# Nanobody mutations against Marinimicrobium FliT

The target was the protein FliT from Marinimicrobium.

Target sequence: MSDTDTLKPLRQFHAFTEALLELARANEWQAFEAKAAERERLIEAINDNQFLIRVAEAGLADSMREEIADIQTLNDEITHLAEATKADIAAQLKQQNHQDKAIKAYKP

Starting nanobody, numbered sequentially like the target: DVQLQESGGGLVQAGGSLRLSCAASGSVDSFQAMGWWRQAPGKEREFVARILISRLTRLADSVKGRFTISIDSAENTLALQMNRLKPEDTAVYYCFARDDDTYWGQGTQVTVSS

Predicted complex (target, then binder):
Amino acid sequence: MSDTDTLKPLRQFHAFTEALLELARANEWQAFEAKAAERERLIEAINDNQFLIRVAEAGLADSMREEIADIQTLNDEITHLAEATKADIAAQLKQQNHQDKAIKAYKP
Amino acid sequence: DVQLQESGGGLVQAGGSLRLSCAASGSVDSFQAMGWWRQAPGKEREFVARILISRLTRLADSVKGRFTISIDSAENTLALQMNRLKPEDTAVYYCFARDDDTYWGQGTQVTVSS
């Protein structure tokens, strides 16, 4: 199984997070909310124990940690922009980021 | 499928500067992340810096304030500006790019003499 196949849910979550940042920068908050809902559906896949076991068995734990750090950098900037403009959206983002247990557990 | 080639390494005195470049066969503007790792003899590879498609950056604590990472879209290259170089910066520097896969360059030697 390739690194791409093994890390797919994380790579998708990362790509959605980049899209969220671009929408936040453009003040496109309705589109942002729709995209955030799409990203949220990936949380279960990333927190899945079988996914985490497959990543560890493939020797990809360090790669996952680095990508989680990238995602957290993005989330911090998105939250900053939302707090400046949309306090209720910022509260929802903080709750969603807290629900990403696998991502938070691998924080460097 | 994506080819990366580093350049700009060499021998430099402590306190000097070098600029590394990484040429990519794919568009540097389309990767989720690009960056640099380094490996000194007898040591594990260590993270140096990366830049995201959003242009947010992260640098290792050991190089913050001395190194700058950037993308030159016109030249289609990733760059690492290394200032105030120290002997402990001596290593082979590897460029990486990440989209669905991770691609690595062959490495370029940086040697900082005291």

None of these binders was made or assayed; all structures and effects on binding are computed predictions.

## S54T

As a result of S54T, much of the predicted affinity was lost. The binder's S54, in CDR2, had hydrogen-bonded to target E18 and made a backbone hydrogen bond with target R25. With threonine, no reliable pose emerged. Threonine keeps the hydroxyl but adds a methyl group, so the site may have little spare room.

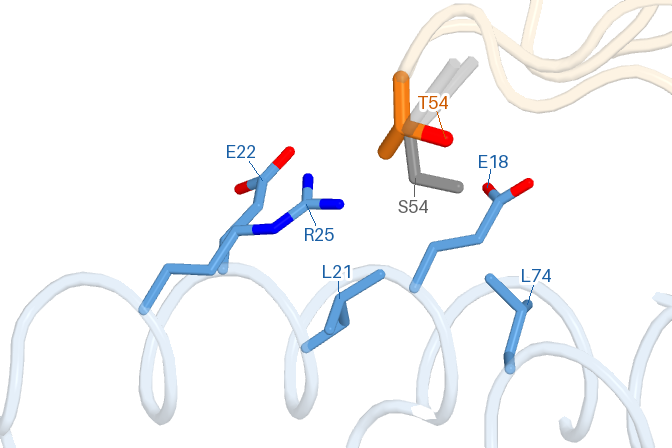
S54T near target E18, L21 and R25, with the old side chain gray, the new one orange and target residues blue. Dashes in these pictures mark polar contacts in a single prediction; the text follows the consensus of the predictions, so the two can differ.

## R50F

The predicted effect of R50F was strongly unfavorable for binding. The binder's R50, in CDR2, had rested against target D70, formed a salt bridge with it and hydrogen-bonded to target T73. The variant could not be placed with confidence. A phenyl ring offers neither polar interaction and probably made a poor neighbor for the carboxylate.

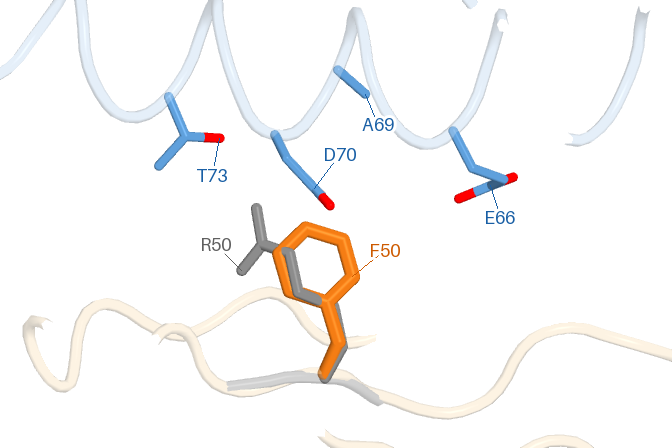
R50F near target D70 and T73.

## D100E

With D100E in the binder's CDR3, predicted binding stayed about where it was, and the starting design remained the running best. Both residues lay against target T4 and made backbone hydrogen bonds with target T4 and R11. Bonds of that kind plausibly depend little on side-chain length.

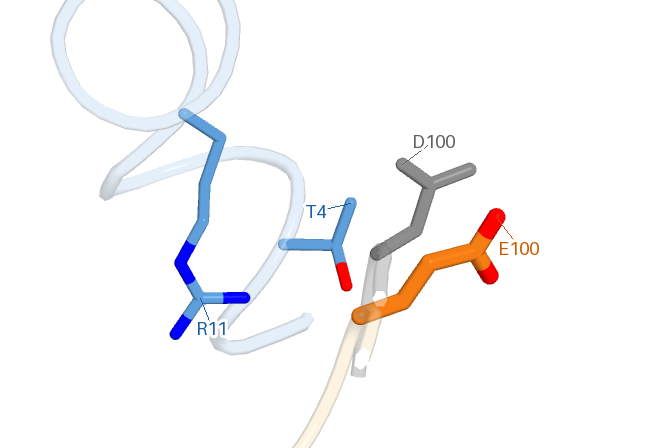
D100E near target T4 and R11.

## R50E

Once R50E was present, the binder's predicted hold loosened sharply. Arginine's links to target D70 and T73 gave way to an uncertain pose. Glutamate reversed the charge beside D70, making repulsion between the two acids a likely cause.

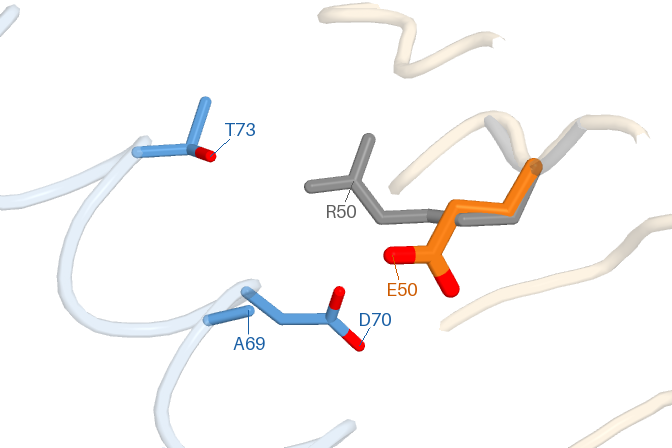
R50E near target A69, D70 and T73.

## D101S

Compared with the running best, the binder carrying D101S showed essentially no change in predicted affinity, and the mutation was not kept. D101, in CDR3, had hydrogen-bonded to target T4, whereas serine only grazed target R11. That hydrogen bond seemed dispensable in this design.

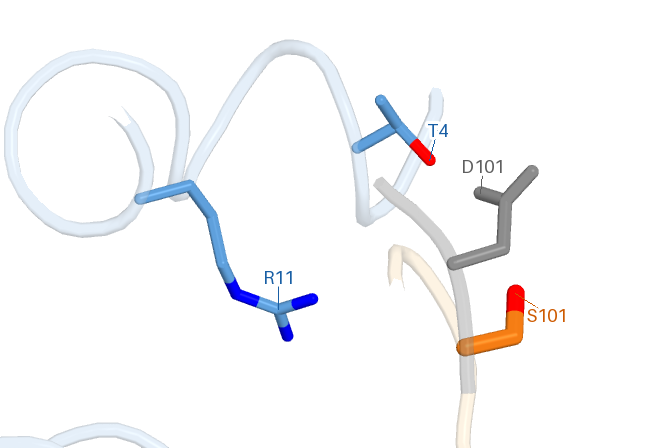
D101S near target T4 and R11.

## R50N

The verdict on R50N was greatly improved predicted binding, and this variant became the running best. Asparagine replaced arginine's salt bridge and other contacts with a hydrogen bond to target D70.

The binder's framework also gained contacts: W37 met target D62 and F47 met target E66, although E44 came near the like-charged D62. In CDR3, D99 lost its backbone hydrogen bond with target R11, and D100 stopped packing against target T4. A shorter, neutral side chain may have let the framework settle closer while still donating a hydrogen bond to D70, which phenylalanine and glutamate could not do.

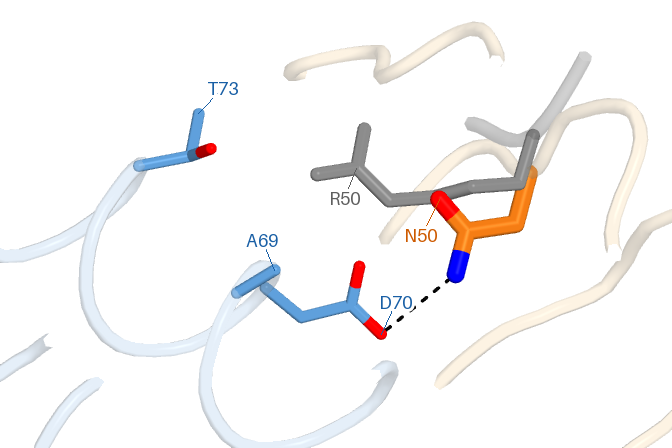
R50N near target D70 and T73.

## L56V

As a result of L56V, predicted affinity was gained, and the new running best carried both R50N and L56V. In the binder's CDR2, leucine had touched target T73, L74 and E77, while the smaller valine kept only the hydrophobic contact with L74.

Elsewhere, binder R98 switched its salt bridge from target D70 to E67, binder Q32 left target H14, and binder W37 left target D62. The contacts alone do not explain the gain, though a compact side chain may have allowed a better overall fit.

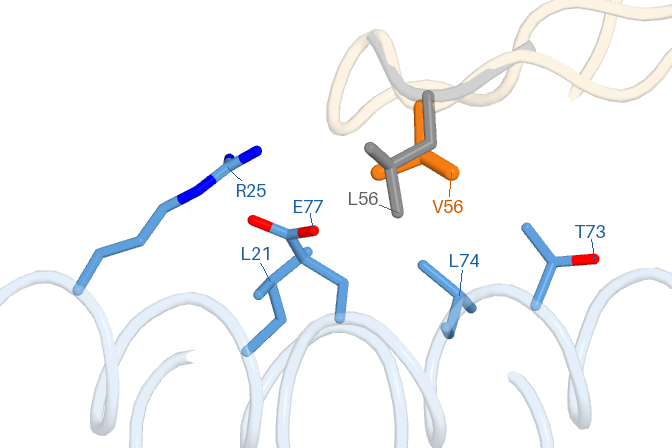
L56V near target T73, L74 and E77.

## R98F

The computed effect of R98F was highly unfavorable for binding. The binder's R98, in CDR3, had lain against target R11, despite their shared charge, and formed a salt bridge with target E67. Phenylalanine left no dependable pose. Any relief from repulsion was apparently outweighed by losing arginine's polar interactions or shape.

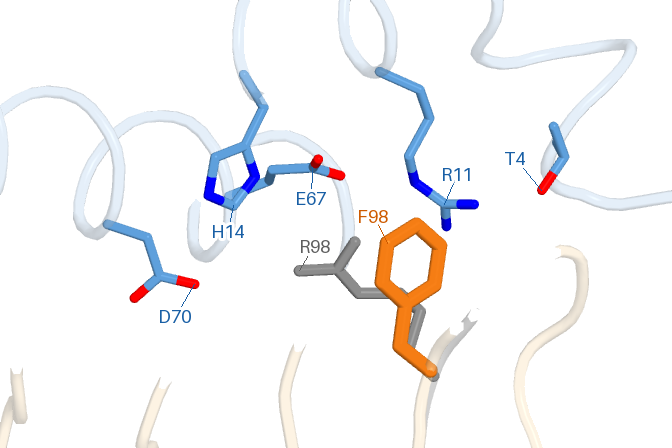
R98F near target R11, E67 and D70.

## L52G

When L52G was made, predicted binding went down steeply. The binder's L52, in CDR2, had packed against target D70 and L74, and the glycine variant found no convincing placement. Removing the side chain probably left a gap beside L74 and may have made the loop more flexible.

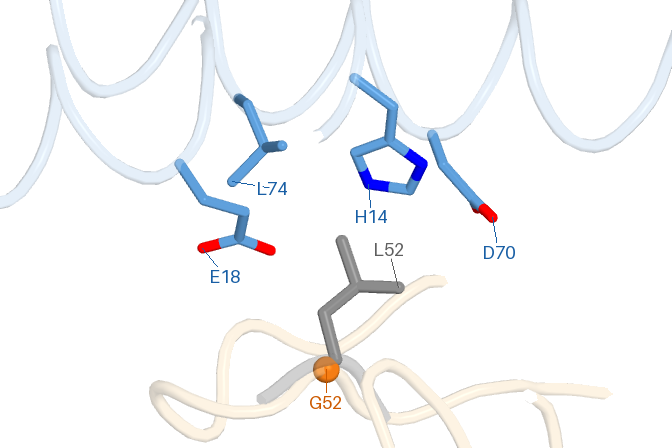
L52G near target D70 and L74.

## Q32Y

With Q32Y present, the binder's modelled grip weakened greatly. Q32, in CDR1, had hydrogen-bonded to target E18. Tyrosine made no consistent contact with the target, and the pose shifted. Its hydroxyl can donate a hydrogen bond, but the rigid ring probably could not deliver it where glutamine's amide had been.

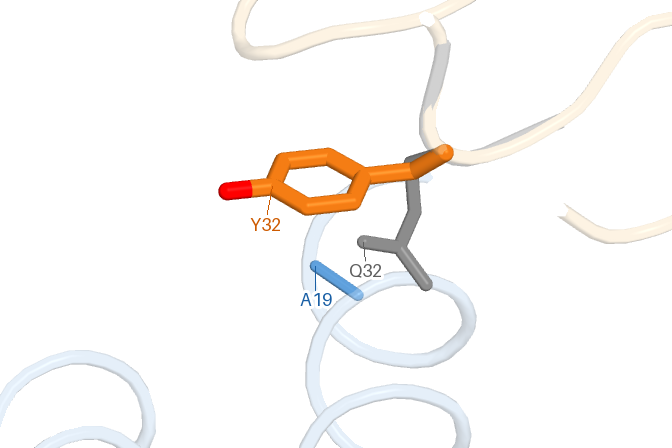
Q32Y with target A19.

## S54H

Against the running best, the binder carrying S54H showed a large loss of predicted affinity. Serine's hydrogen bonds with target E18 and R25 gave way to an unresolved binding position. Histidine and threonine are both polar but larger than serine, so their shared result suggested a size limit.

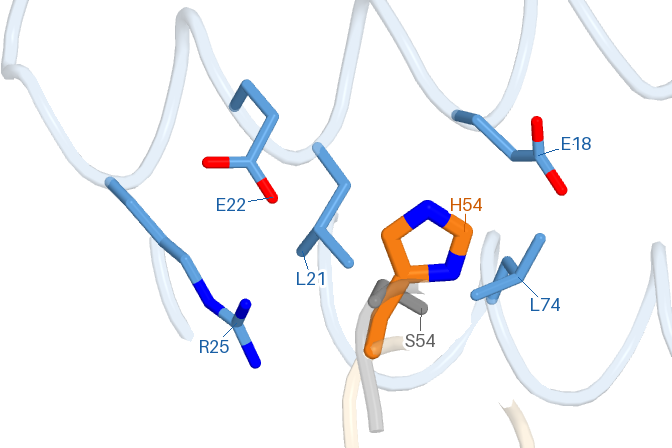
S54H near target E18, E22 and R25.

## R58L

The verdict on R58L was greatly reduced predicted binding. The binder's R58, in CDR2, had formed salt bridges with target E66 and D70, hydrogen-bonded to the E66 backbone and packed against target A69 and D70. The variant adopted a different pose, with leucine against target A82, E83 and K86. This suggested that arginine had anchored the binder to the acidic patch.

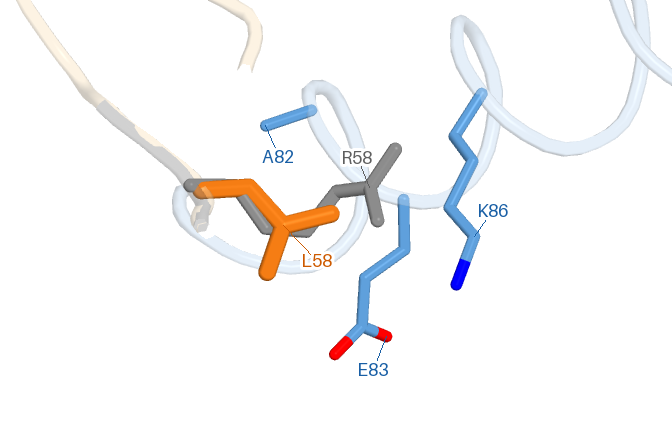
R58L with target A82, E83 and K86.

## R98K

R98K led to a large loss of predicted affinity. Lysine kept the positive charge, yet no trustworthy pose replaced the one in which arginine met target R11 and E67. Taken with R98F, this suggested that neither charge nor flatness sufficed alone. Arginine's guanidinium group combines both with several hydrogen-bond donors.

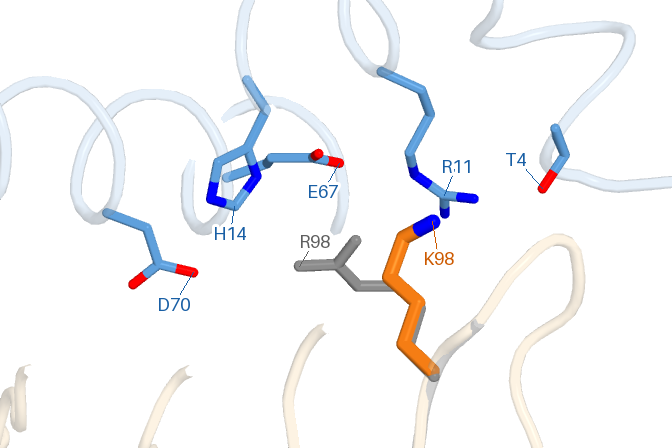
R98K near target R11, E67 and D70.

## R58I

The predicted effect of R58I was very unfavorable for binding. The arginine network around target E66 and D70 was removed, and the binder's placement became uncertain. Like leucine, isoleucine cannot form side-chain hydrogen bonds or salt bridges, which likely explains both results.

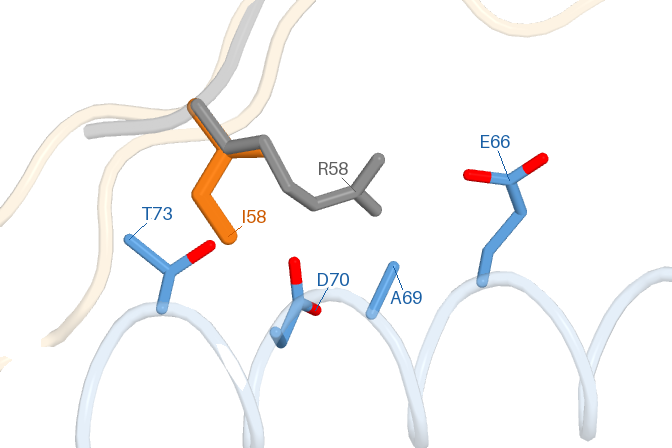
R58I near target E66, A69 and D70.

## I53L

With I53L in the binder's CDR2, predicted binding went down. Isoleucine had packed against target E18, which leucine only brushed. The variant added contacts elsewhere: binder Q32 touched target H14, binder S54 made a backbone hydrogen bond with target E18, and binder R98 formed a salt bridge with target D70. These did not compensate, perhaps because isoleucine's branching suited the surface better.

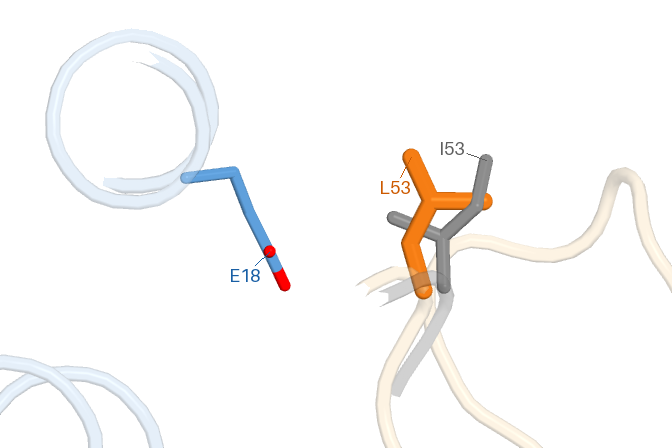
I53L near target E18.

## D101S with R50N and L56V

Once D101S was added to the running best, the binder's predicted hold loosened. Aspartate had only skimmed target S2, D3 and T4, while serine made a backbone hydrogen bond with T4. These contacts do not explain the decline. The same mutation had been neutral in the starting design, so its effect appeared to depend on the rest of the binder.

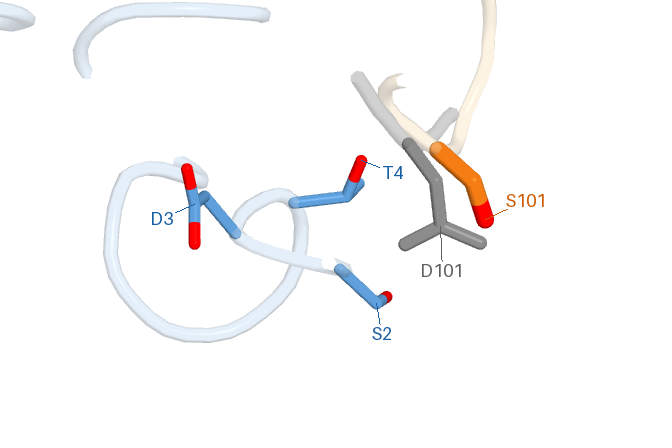
D101S near target S2, D3 and T4.

## What the predictions favor against FliT

The best design overall carried R50N and L56V. It had a confidently modelled interface and was predicted to bind far better than the starting nanobody.

Final sequence: DVQLQESGGGLVQAGGSLRLSCAASGSVDSFQAMGWWRQAPGKEREFVANILISRVTRLADSVKGRFTISIDSAENTLALQMNRLKPEDTAVYYCFARDDDTYWGQGTQVTVSS

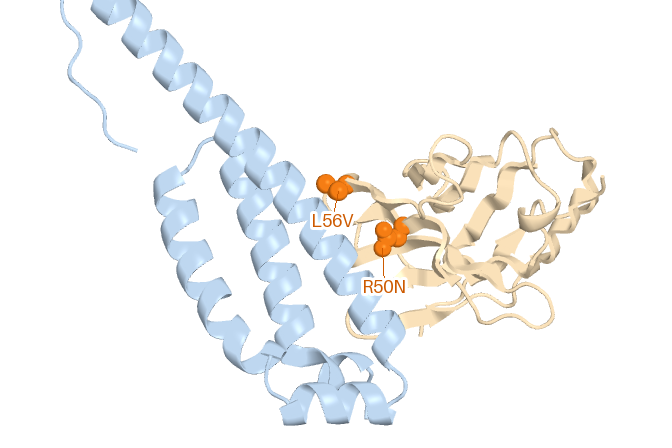
The whole final complex, with the target pale blue, the binder pale orange and the side chains that differ from the start as orange spheres.

At the target's acidic patch of E66, E67 and D70, the predictions favor arginine at binder positions 58 and 98, with a compact, neutral hydrogen-bond donor, asparagine, at 50. The binder's framework residues W37 and F47 also packed against target E66, though neither was varied.

Around target E18 and R25, they favor glutamine at binder position 32, isoleucine at 53 and a small serine at 54. Target L74 is best met by hydrophobic side chains, leucine at binder position 52 and the shorter valine at 56. Near target T4, binder position 100 accepted either acidic residue in the starting design, while aspartate was preferred at 101 in the final one.

The predictions argue against an acid or phenyl ring at binder position 50, glycine at 52, added bulk at 54, tyrosine at 32 and hydrophobic replacements for either interface arginine. Even conservative swaps deserve caution, since S54T, R98K and I53L all lowered predicted binding.